A tryptophan on a helix of adenylyl-sulfate kinase stood at the center of this binding site, surrounded by side chains from two helices of a 69-residue minibinder. Every structure and effect described here was computed, and none rests on a binding measurement.

Target sequence: MVIWLIGMSGAGKTCIGKALYKKIKKKHINSVFIDGDDIRNIMNQDLGYTTEDRKKNADRICRLCKWLESQGIIVICSILSIFHESQEWNRKNYSHYFEVFIDVPFEILKTRDNKNIYSMALQGEIKNVVGVDIKFKPPQEPDLVIKNDQELETFEQLANEIIKNIKGL

Starting binder: NNEEELEEMREMRKGMEPFSPYFKMGLLAKAMSREDMEEFYFRYKPVMSEDLRKAFLEFFSGDGKEFLR

The predicted pose of the binder on its target:
Amino acid sequence: MVIWLIGMSGAGKTCIGKALYKKIKKKHINSVFIDGDDIRNIMNQDLGYTTEDRKKNADRICRLCKWLESQGIIVICSILSIFHESQEWNRKNYSHYFEVFIDVPFEILKTRDNKNIYSMALQGEIKNVVGVDIKFKPPQEPDLVIKNDQELETFEQLANEIIKNIKGL
Amino acid sequence: NNEEELEEMREMRKGMEPFSPYFKMGLLAKAMSREDMEEFYFRYKPVMSEDLRKAFLEFFSGDGKEFLR
Repeated sequence: MVIWLIGMSGAGKTCIGKALYKKIKKKHINSVFIDGDDIRNIMNQDLGYTTEDRKKNADRICRLCKWLESQGIIVICSILSIFHESQEWNRKNYSHYFEVFIDVPFEILKTRDNKNIYSMALQGEIKNVVGVDIKFKPPQEPDLVIKNDQELETFEQLANEIIKNIKGL
Repeated sequence: NNEEELEEMREMRKGMEPFSPYFKMGLLAKAMSREDMEEFYFRYKPVMSEDLRKAFLEFFSGDGKEFLR
């Protein structure tokens, strides 16, 4: 089983993913959490943030998740993915794929802006930011959509909602 | 069907070349018991890269704590 949590920067995908992982790990010791930013750090920032480099990063994460799943490991992956092609590849190649879209309006993401990513991109200080100079493409066929725009629920409550919707978990 | 499993792992190895053997071991060590890791090693040893195989042997010869950093 591979669970993808897809969301823009500031959507809460990493925090929700970590909460989800903690709950899954208690019942399924053979599980791992993967975050797209952590993969970039481990690879010594060998890829940038251009659409081409984002595609290469998504592709290697897709294969890493497959390699882990093939060993009986439950994979929870938090990722900014704009690539319908990668999401389709996951559906064809994983034994059990569950795709969560963490949907937060861009105006709310700008307010959260925890790393000043959107403010710096809007001022022209950085380039290749999804939602500013790269169009965000939401998933076409998510198994679940999580609205994290009102902050009415904790990350633990949102993780419980995800678990409730995954058959056999 | 062991031959099909080995061929699938061989194909997956091609996609895993960018990741260091220590990173791969660190993920497996977080996801598996030591017994599961031993079973994985013996099952997939024929199709492992030499660097990954050496990382497994290094992990087994110690307590494996250096792979969790």

The tryptophan, W67, touched binder residues M12 and M16 in helix 1 and K24 and L28 in helix 2. Nearby, the binder's F19, F23 and L27 covered a hydrophobic patch around target L64. Each variant was made from, and compared with, the best binder so far, called the incumbent.

F40Y, in helix 3, was expected to enhance affinity and gave the new incumbent. Phenylalanine had rested against target Q71. Tyrosine kept that contact and added a hydrogen bond to the same residue, suggesting that a hydroxyl on the ring suited this polar neighbor.

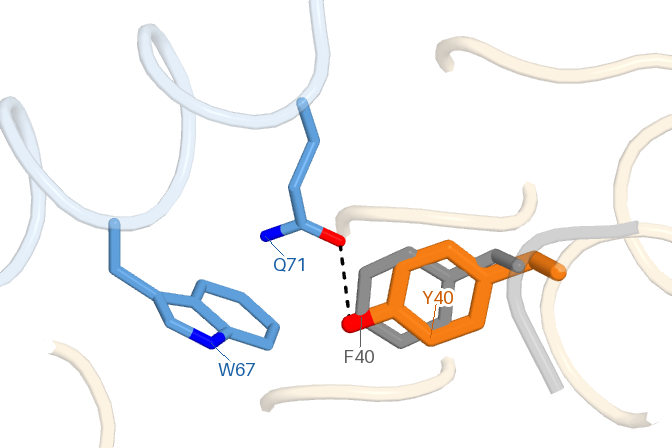
F40Y beside target W67 and Q71, with the old side chain gray, the new one orange and target residues blue. Throughout, dashed lines are the polar contacts of just the one model drawn; a bond that most other predictions lack is treated as absent in the text.

L28P was expected to hurt severely and was dropped. The leucine had leaned on target W67, whereas the variant could not be placed reliably on the target. Proline lacks a backbone amide hydrogen and probably disturbed helix 2.

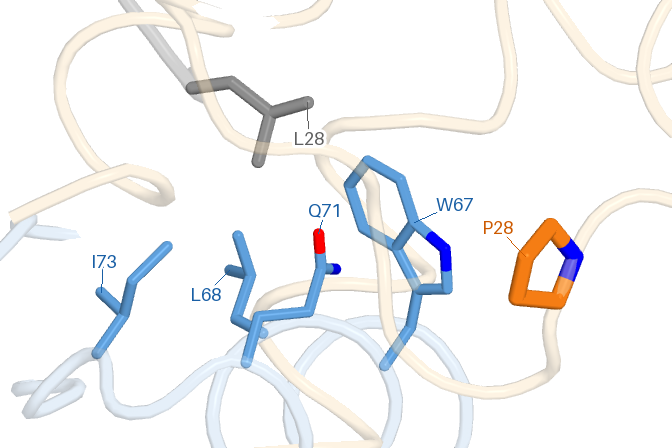
L28P, laid onto the incumbent's pose, near target W67, L68, Q71 and I73.

M16I+K30Y was expected to reduce affinity sharply. Binder M16 had touched target L64 and W67, and binder K30 had formed a backbone hydrogen bond with target K25. No dependable complex emerged, and this pair alone could not show which substitution was responsible.

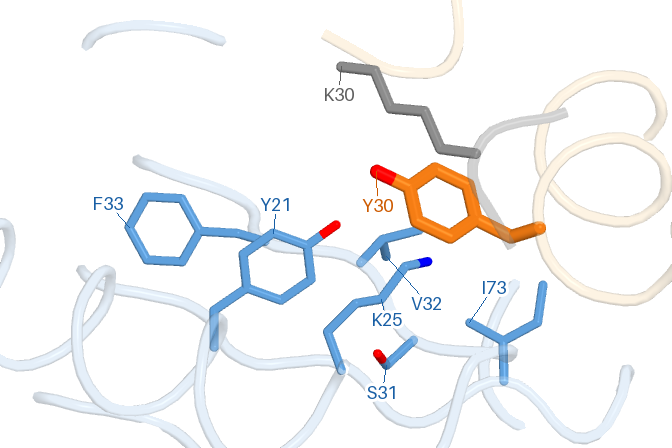
K30Y from the double variant, overlaid on the incumbent's pose near target Y21, K25 and F33.

P18H+A31Q was also expected to hurt badly. The binder's loop residue P18 had only grazed target M43, while A31 in helix 2 sat against target N30 and I73. The binding mode became uncertain, perhaps because glutamine needed more room than alanine, though losing the proline could also have mattered.

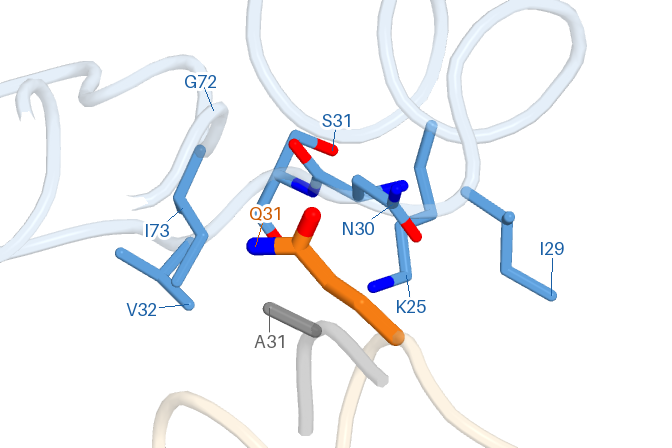
A31Q, superimposed on the incumbent's pose, near target I29, N30 and I73.

K30Y alone was expected to cause a large loss of affinity. The arrangement that had bonded this lysine to target K25 gave way to no clear placement. A bulky, neutral ring apparently could not replace a flexible, positive side chain. This substitution was sufficient for a loss like that of M16I+K30Y, leaving the effect of M16I unknown.

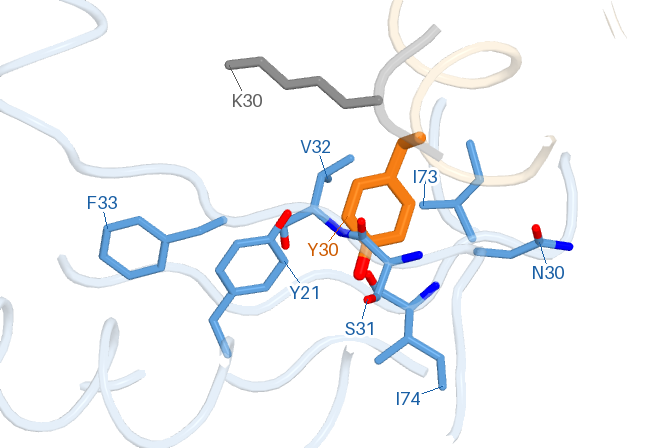
K30Y alone, laid onto the incumbent's pose, near target Y21, V32 and F33.

F19V was expected to hurt greatly. From the loop after helix 1, the phenylalanine had reached target M43, R60 and L64. The short, branched valine probably could not span them, and the modelled complex became unreliable.

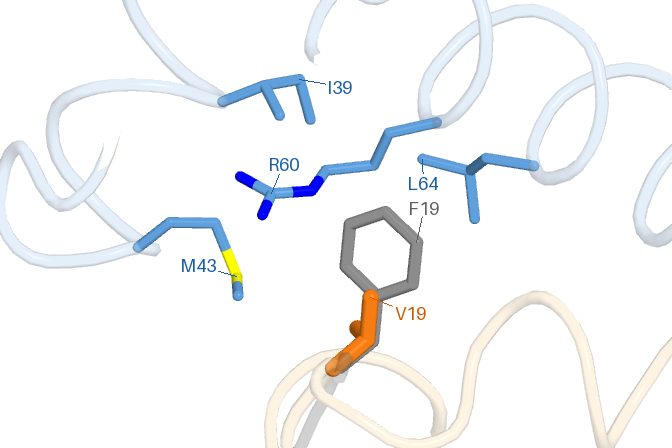
F19V among target I39, M43, R60 and L64.

For L27M+A31L, affinity was expected to fall steeply, so the F40Y design remained the incumbent. Binder L27 had contacted target I34, L64 and L68, and binder A31 had met target N30 and I73. With both helix 2 positions changed and no trustworthy pose, this variant could not separate their effects.

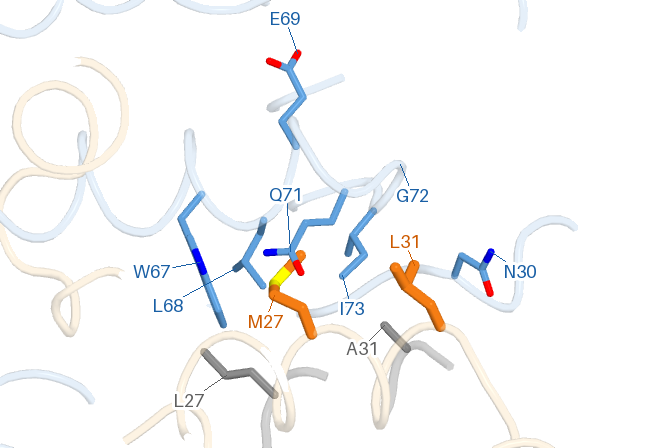
L27M+A31L, overlaid on the incumbent's pose, near target N30, L68 and I73.

K24L was expected to help, and it joined F40Y in the incumbent. Both lysine and leucine lay against target W67, but leucine presumably offered the ring a better nonpolar surface, without a charge to keep hydrated. Elsewhere, binder M16 gained contact with target R63, while binder M9 lost contact with target Q71.

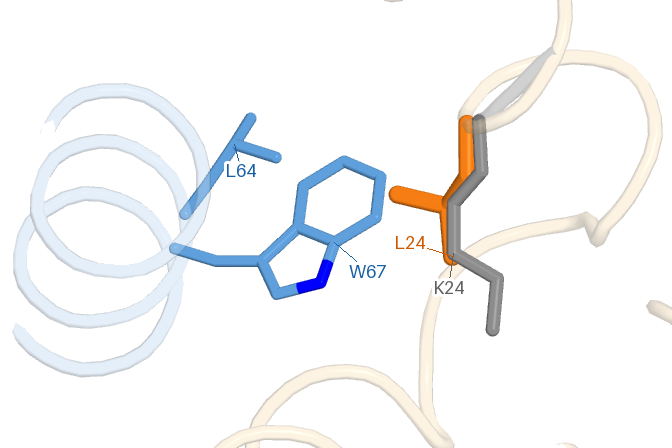
K24L beside target L64 and W67.

F19L was expected to reduce affinity drastically. The ring had by then been touching target I39, M43, R60 and L64, and with leucine the binder found no convincing position. Since valine had also failed, hydrophobicity alone seemed insufficient, and the reach or flat face of phenylalanine probably mattered.

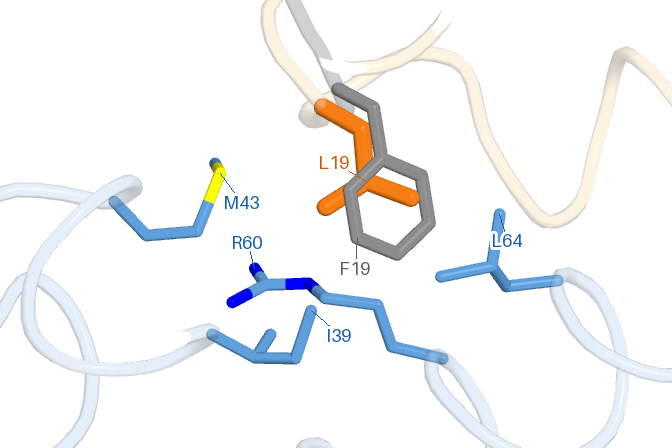
F19L among target I39, M43, R60 and L64.

M16G was expected to do serious harm. Methionine had bridged target R63, L64 and W67, and without it the complex was poorly defined. Glycine removes the side chain and favors flexibility, so it may have both opened a gap and loosened helix 1.

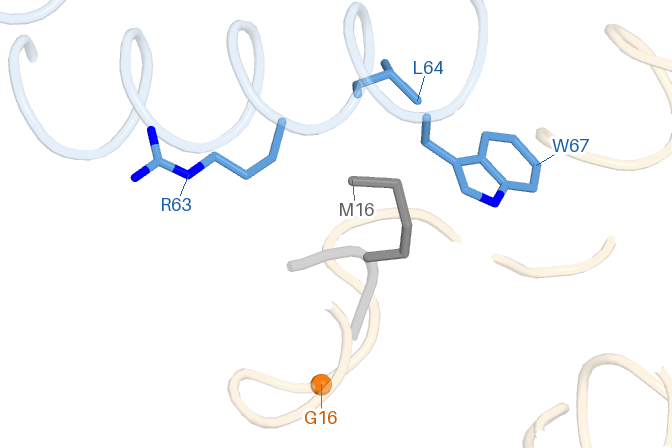
M16G, set onto the incumbent's pose, near target R63, L64 and W67.

L28V was expected to hurt and was not kept. Valine still touched target W67, and binder M32 even gained a contact with target I73, so the contacts did not explain the decline. Valine's shorter reach or weaker preference for helices may have contributed.

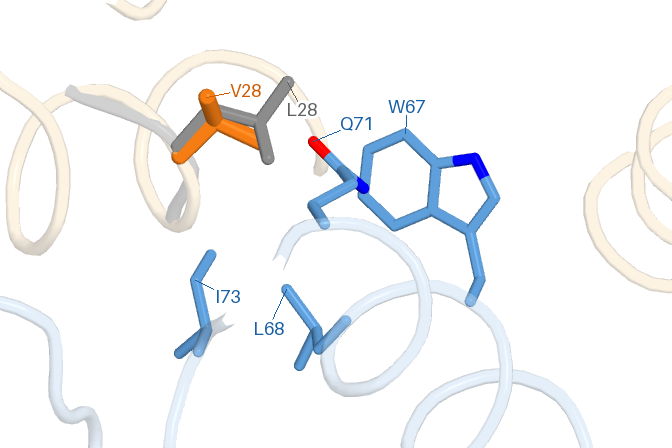
L28V near target W67, L68, Q71 and I73.

Y40L was likewise expected to reduce affinity. In this incumbent, the tyrosine hydrogen-bonded to target W67 and rested on Q71, and leucine kept only the latter contact. Binder M16 also parted from target R63 and L64, and binder L24 from W67. A new contact from binder L27 to target V32 and a hydrogen bond from binder R43 to target Q71 apparently did not compensate.

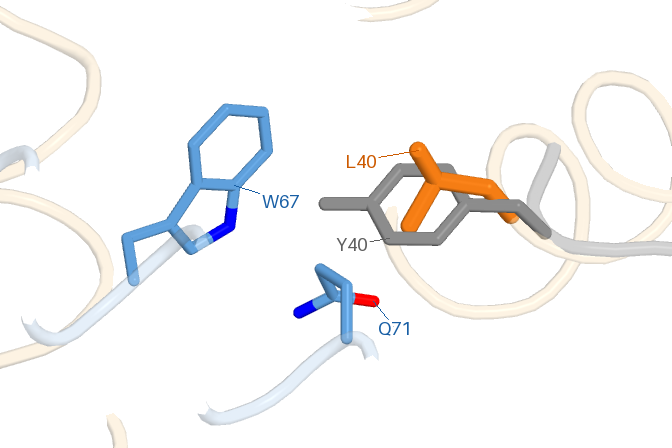
Y40L beside target W67 and Q71.

M32W, in the loop after helix 2, was expected to hurt severely. Methionine had lain against target Q71, but the variant had no credible placement. The rigid indole may have been too large for a space that a flexible chain could fit.

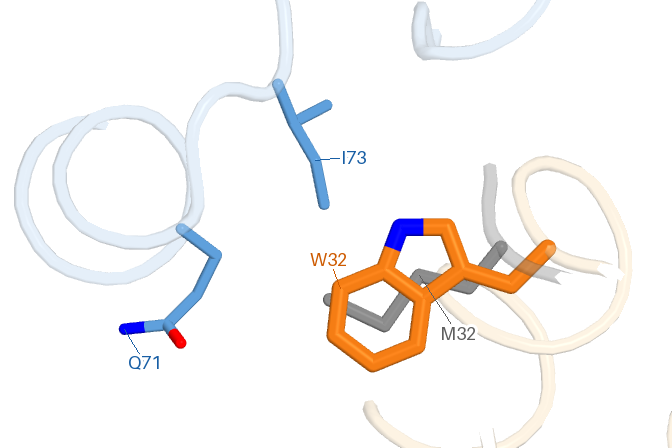
M32W, laid onto the incumbent's pose, beside target Q71 and I73.

With F23N+L27V, affinity was expected to drop sharply. Binder F23 had covered target I39, I42 and L64, whereas asparagine kept only I42, adding a hydrogen bond to its backbone. At binder position 27, valine retained target L68 but lost L64. Elsewhere, binder A31 traded target N30 for V32, binder M32 gained target I73, and binder M12 lost target K66. Uncovering the hydrophobic patch was the likely cost, although neither substitution was tested alone.

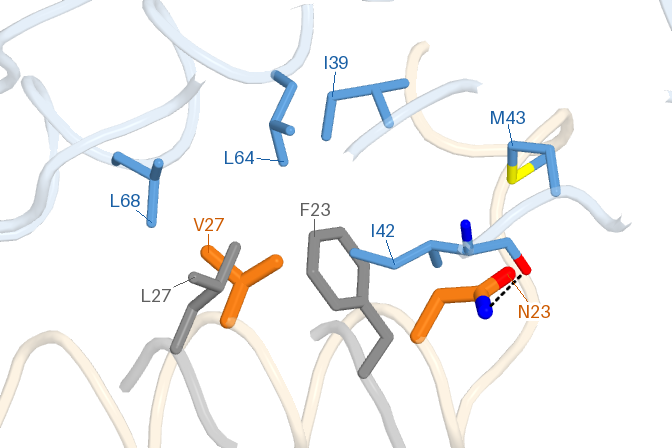
F23N+L27V against target I39, I42, M43, L64 and L68.

M16D+L28E was expected to be very damaging. Both original side chains had touched target W67, with M16 also reaching target R63 and L64, and no reliable complex survived their replacement. Burying carboxylates against a largely nonpolar surface was probably costly, but their separate shares were unknown.

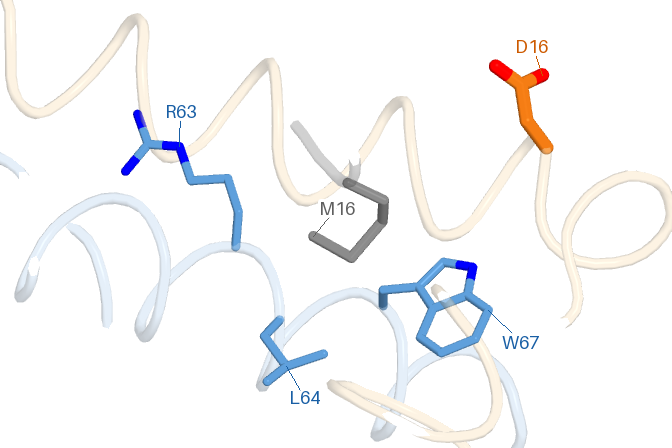
M16D from the double variant, overlaid on the incumbent's pose near target R63, L64 and W67.

M25V+D36Q was expected to enhance affinity, and both substitutions entered the incumbent. Neither binder position had made a lasting target contact. V25 in helix 2 still made none, but Q36 in helix 3 hydrogen-bonded to target N30. Binder A31 exchanged its packing against that asparagine for a backbone hydrogen bond, while binder M9 and L27 gained target W67 and V32, respectively. The longer, neutral glutamine offered a plausible explanation, though a contribution from M25V could not be excluded.

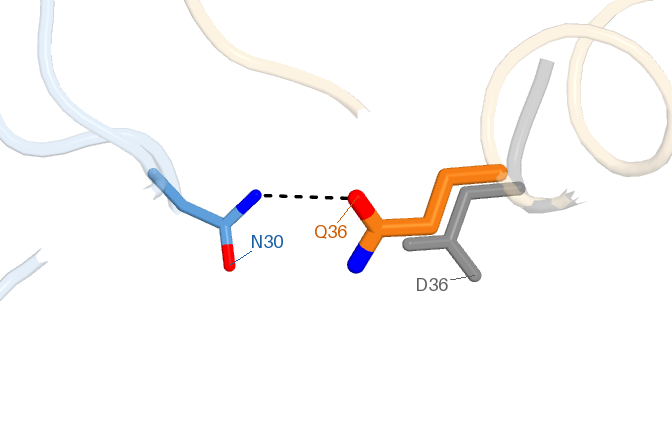
D36Q beside target N30.

L27M alone was expected to leave affinity about the same, so leucine stayed. Methionine kept target V32 and L68 and exchanged L64 for I34, while binder M16 regained target R63. The patch seemed to accept either of these similarly sized nonpolar side chains.

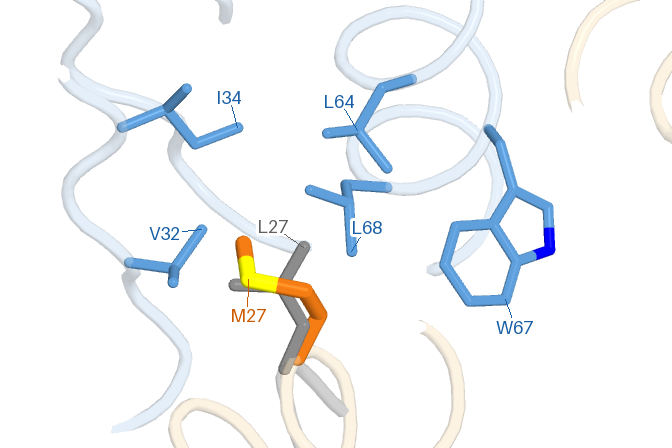
L27M among target V32, I34, L64 and L68.

K30R was expected to make little difference and was not adopted. Arginine preserved the backbone hydrogen bond with target K25. Set against the tyrosine result, this suggested that the position suited a long, flexible, positive side chain.

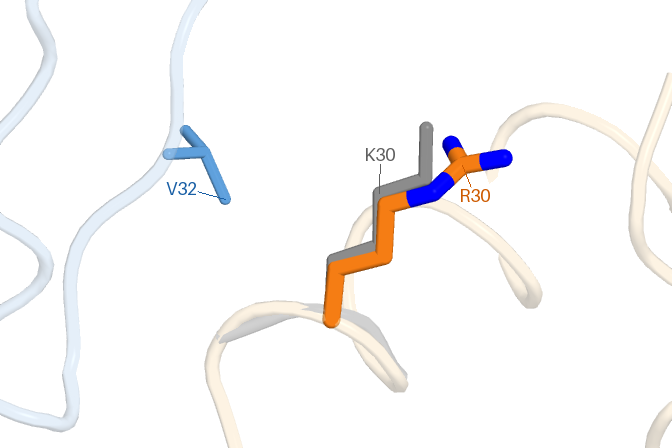
K30R near target V32.

A31L alone was expected to hurt greatly. Alanine had fitted against target I73 and made a backbone hydrogen bond with target N30, whereas leucine left the binding mode unresolved. There was probably too little room for a larger residue, which would also fit the earlier pairs containing A31Q and A31L.

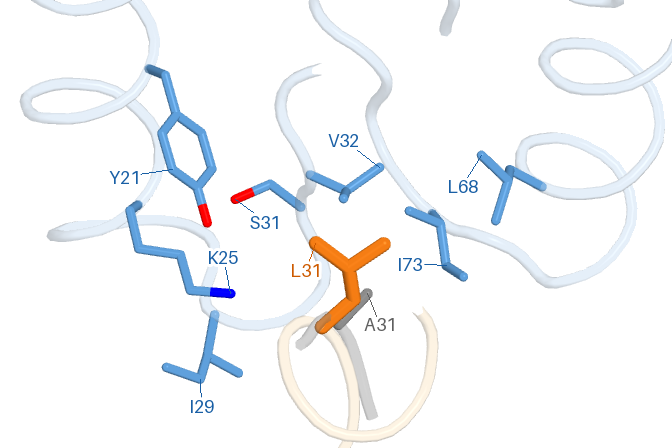
A31L, superimposed on the incumbent's pose, near target K25, V32 and I73.

The best design overall was F40Y+K24L+M25V+D36Q, a combination expected to enhance affinity greatly over the start.

Final binder: NNEEELEEMREMRKGMEPFSPYFLVGLLAKAMSREQMEEYYFRYKPVMSEDLRKAFLEFFSGDGKEFLR

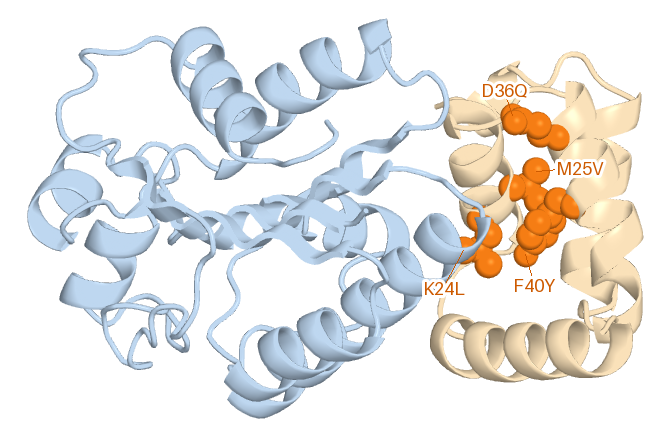
The final complex, with the target pale blue, the binder pale orange and side chains that differ from the start as orange spheres.

Against this target, the predictions favored nonpolar cover for W67 and the patch around L64. On the binder, that meant methionine at 16, leucine at 24 and 28, phenylalanine at 19 and probably 23, and leucine or methionine at 27. Around this core, they favored lysine or arginine at 30, a small alanine at 31 and methionine over tryptophan at 32. Hydrogen bonds completed the preferred interface, from binder Y40 to target W67 or Q71, and from binder Q36, tested only alongside V25, to target N30. The predictions argued against shortening the core side chains or making them acidic, putting proline or glycine at the helical contacts, and crowding binder positions 30 to 32.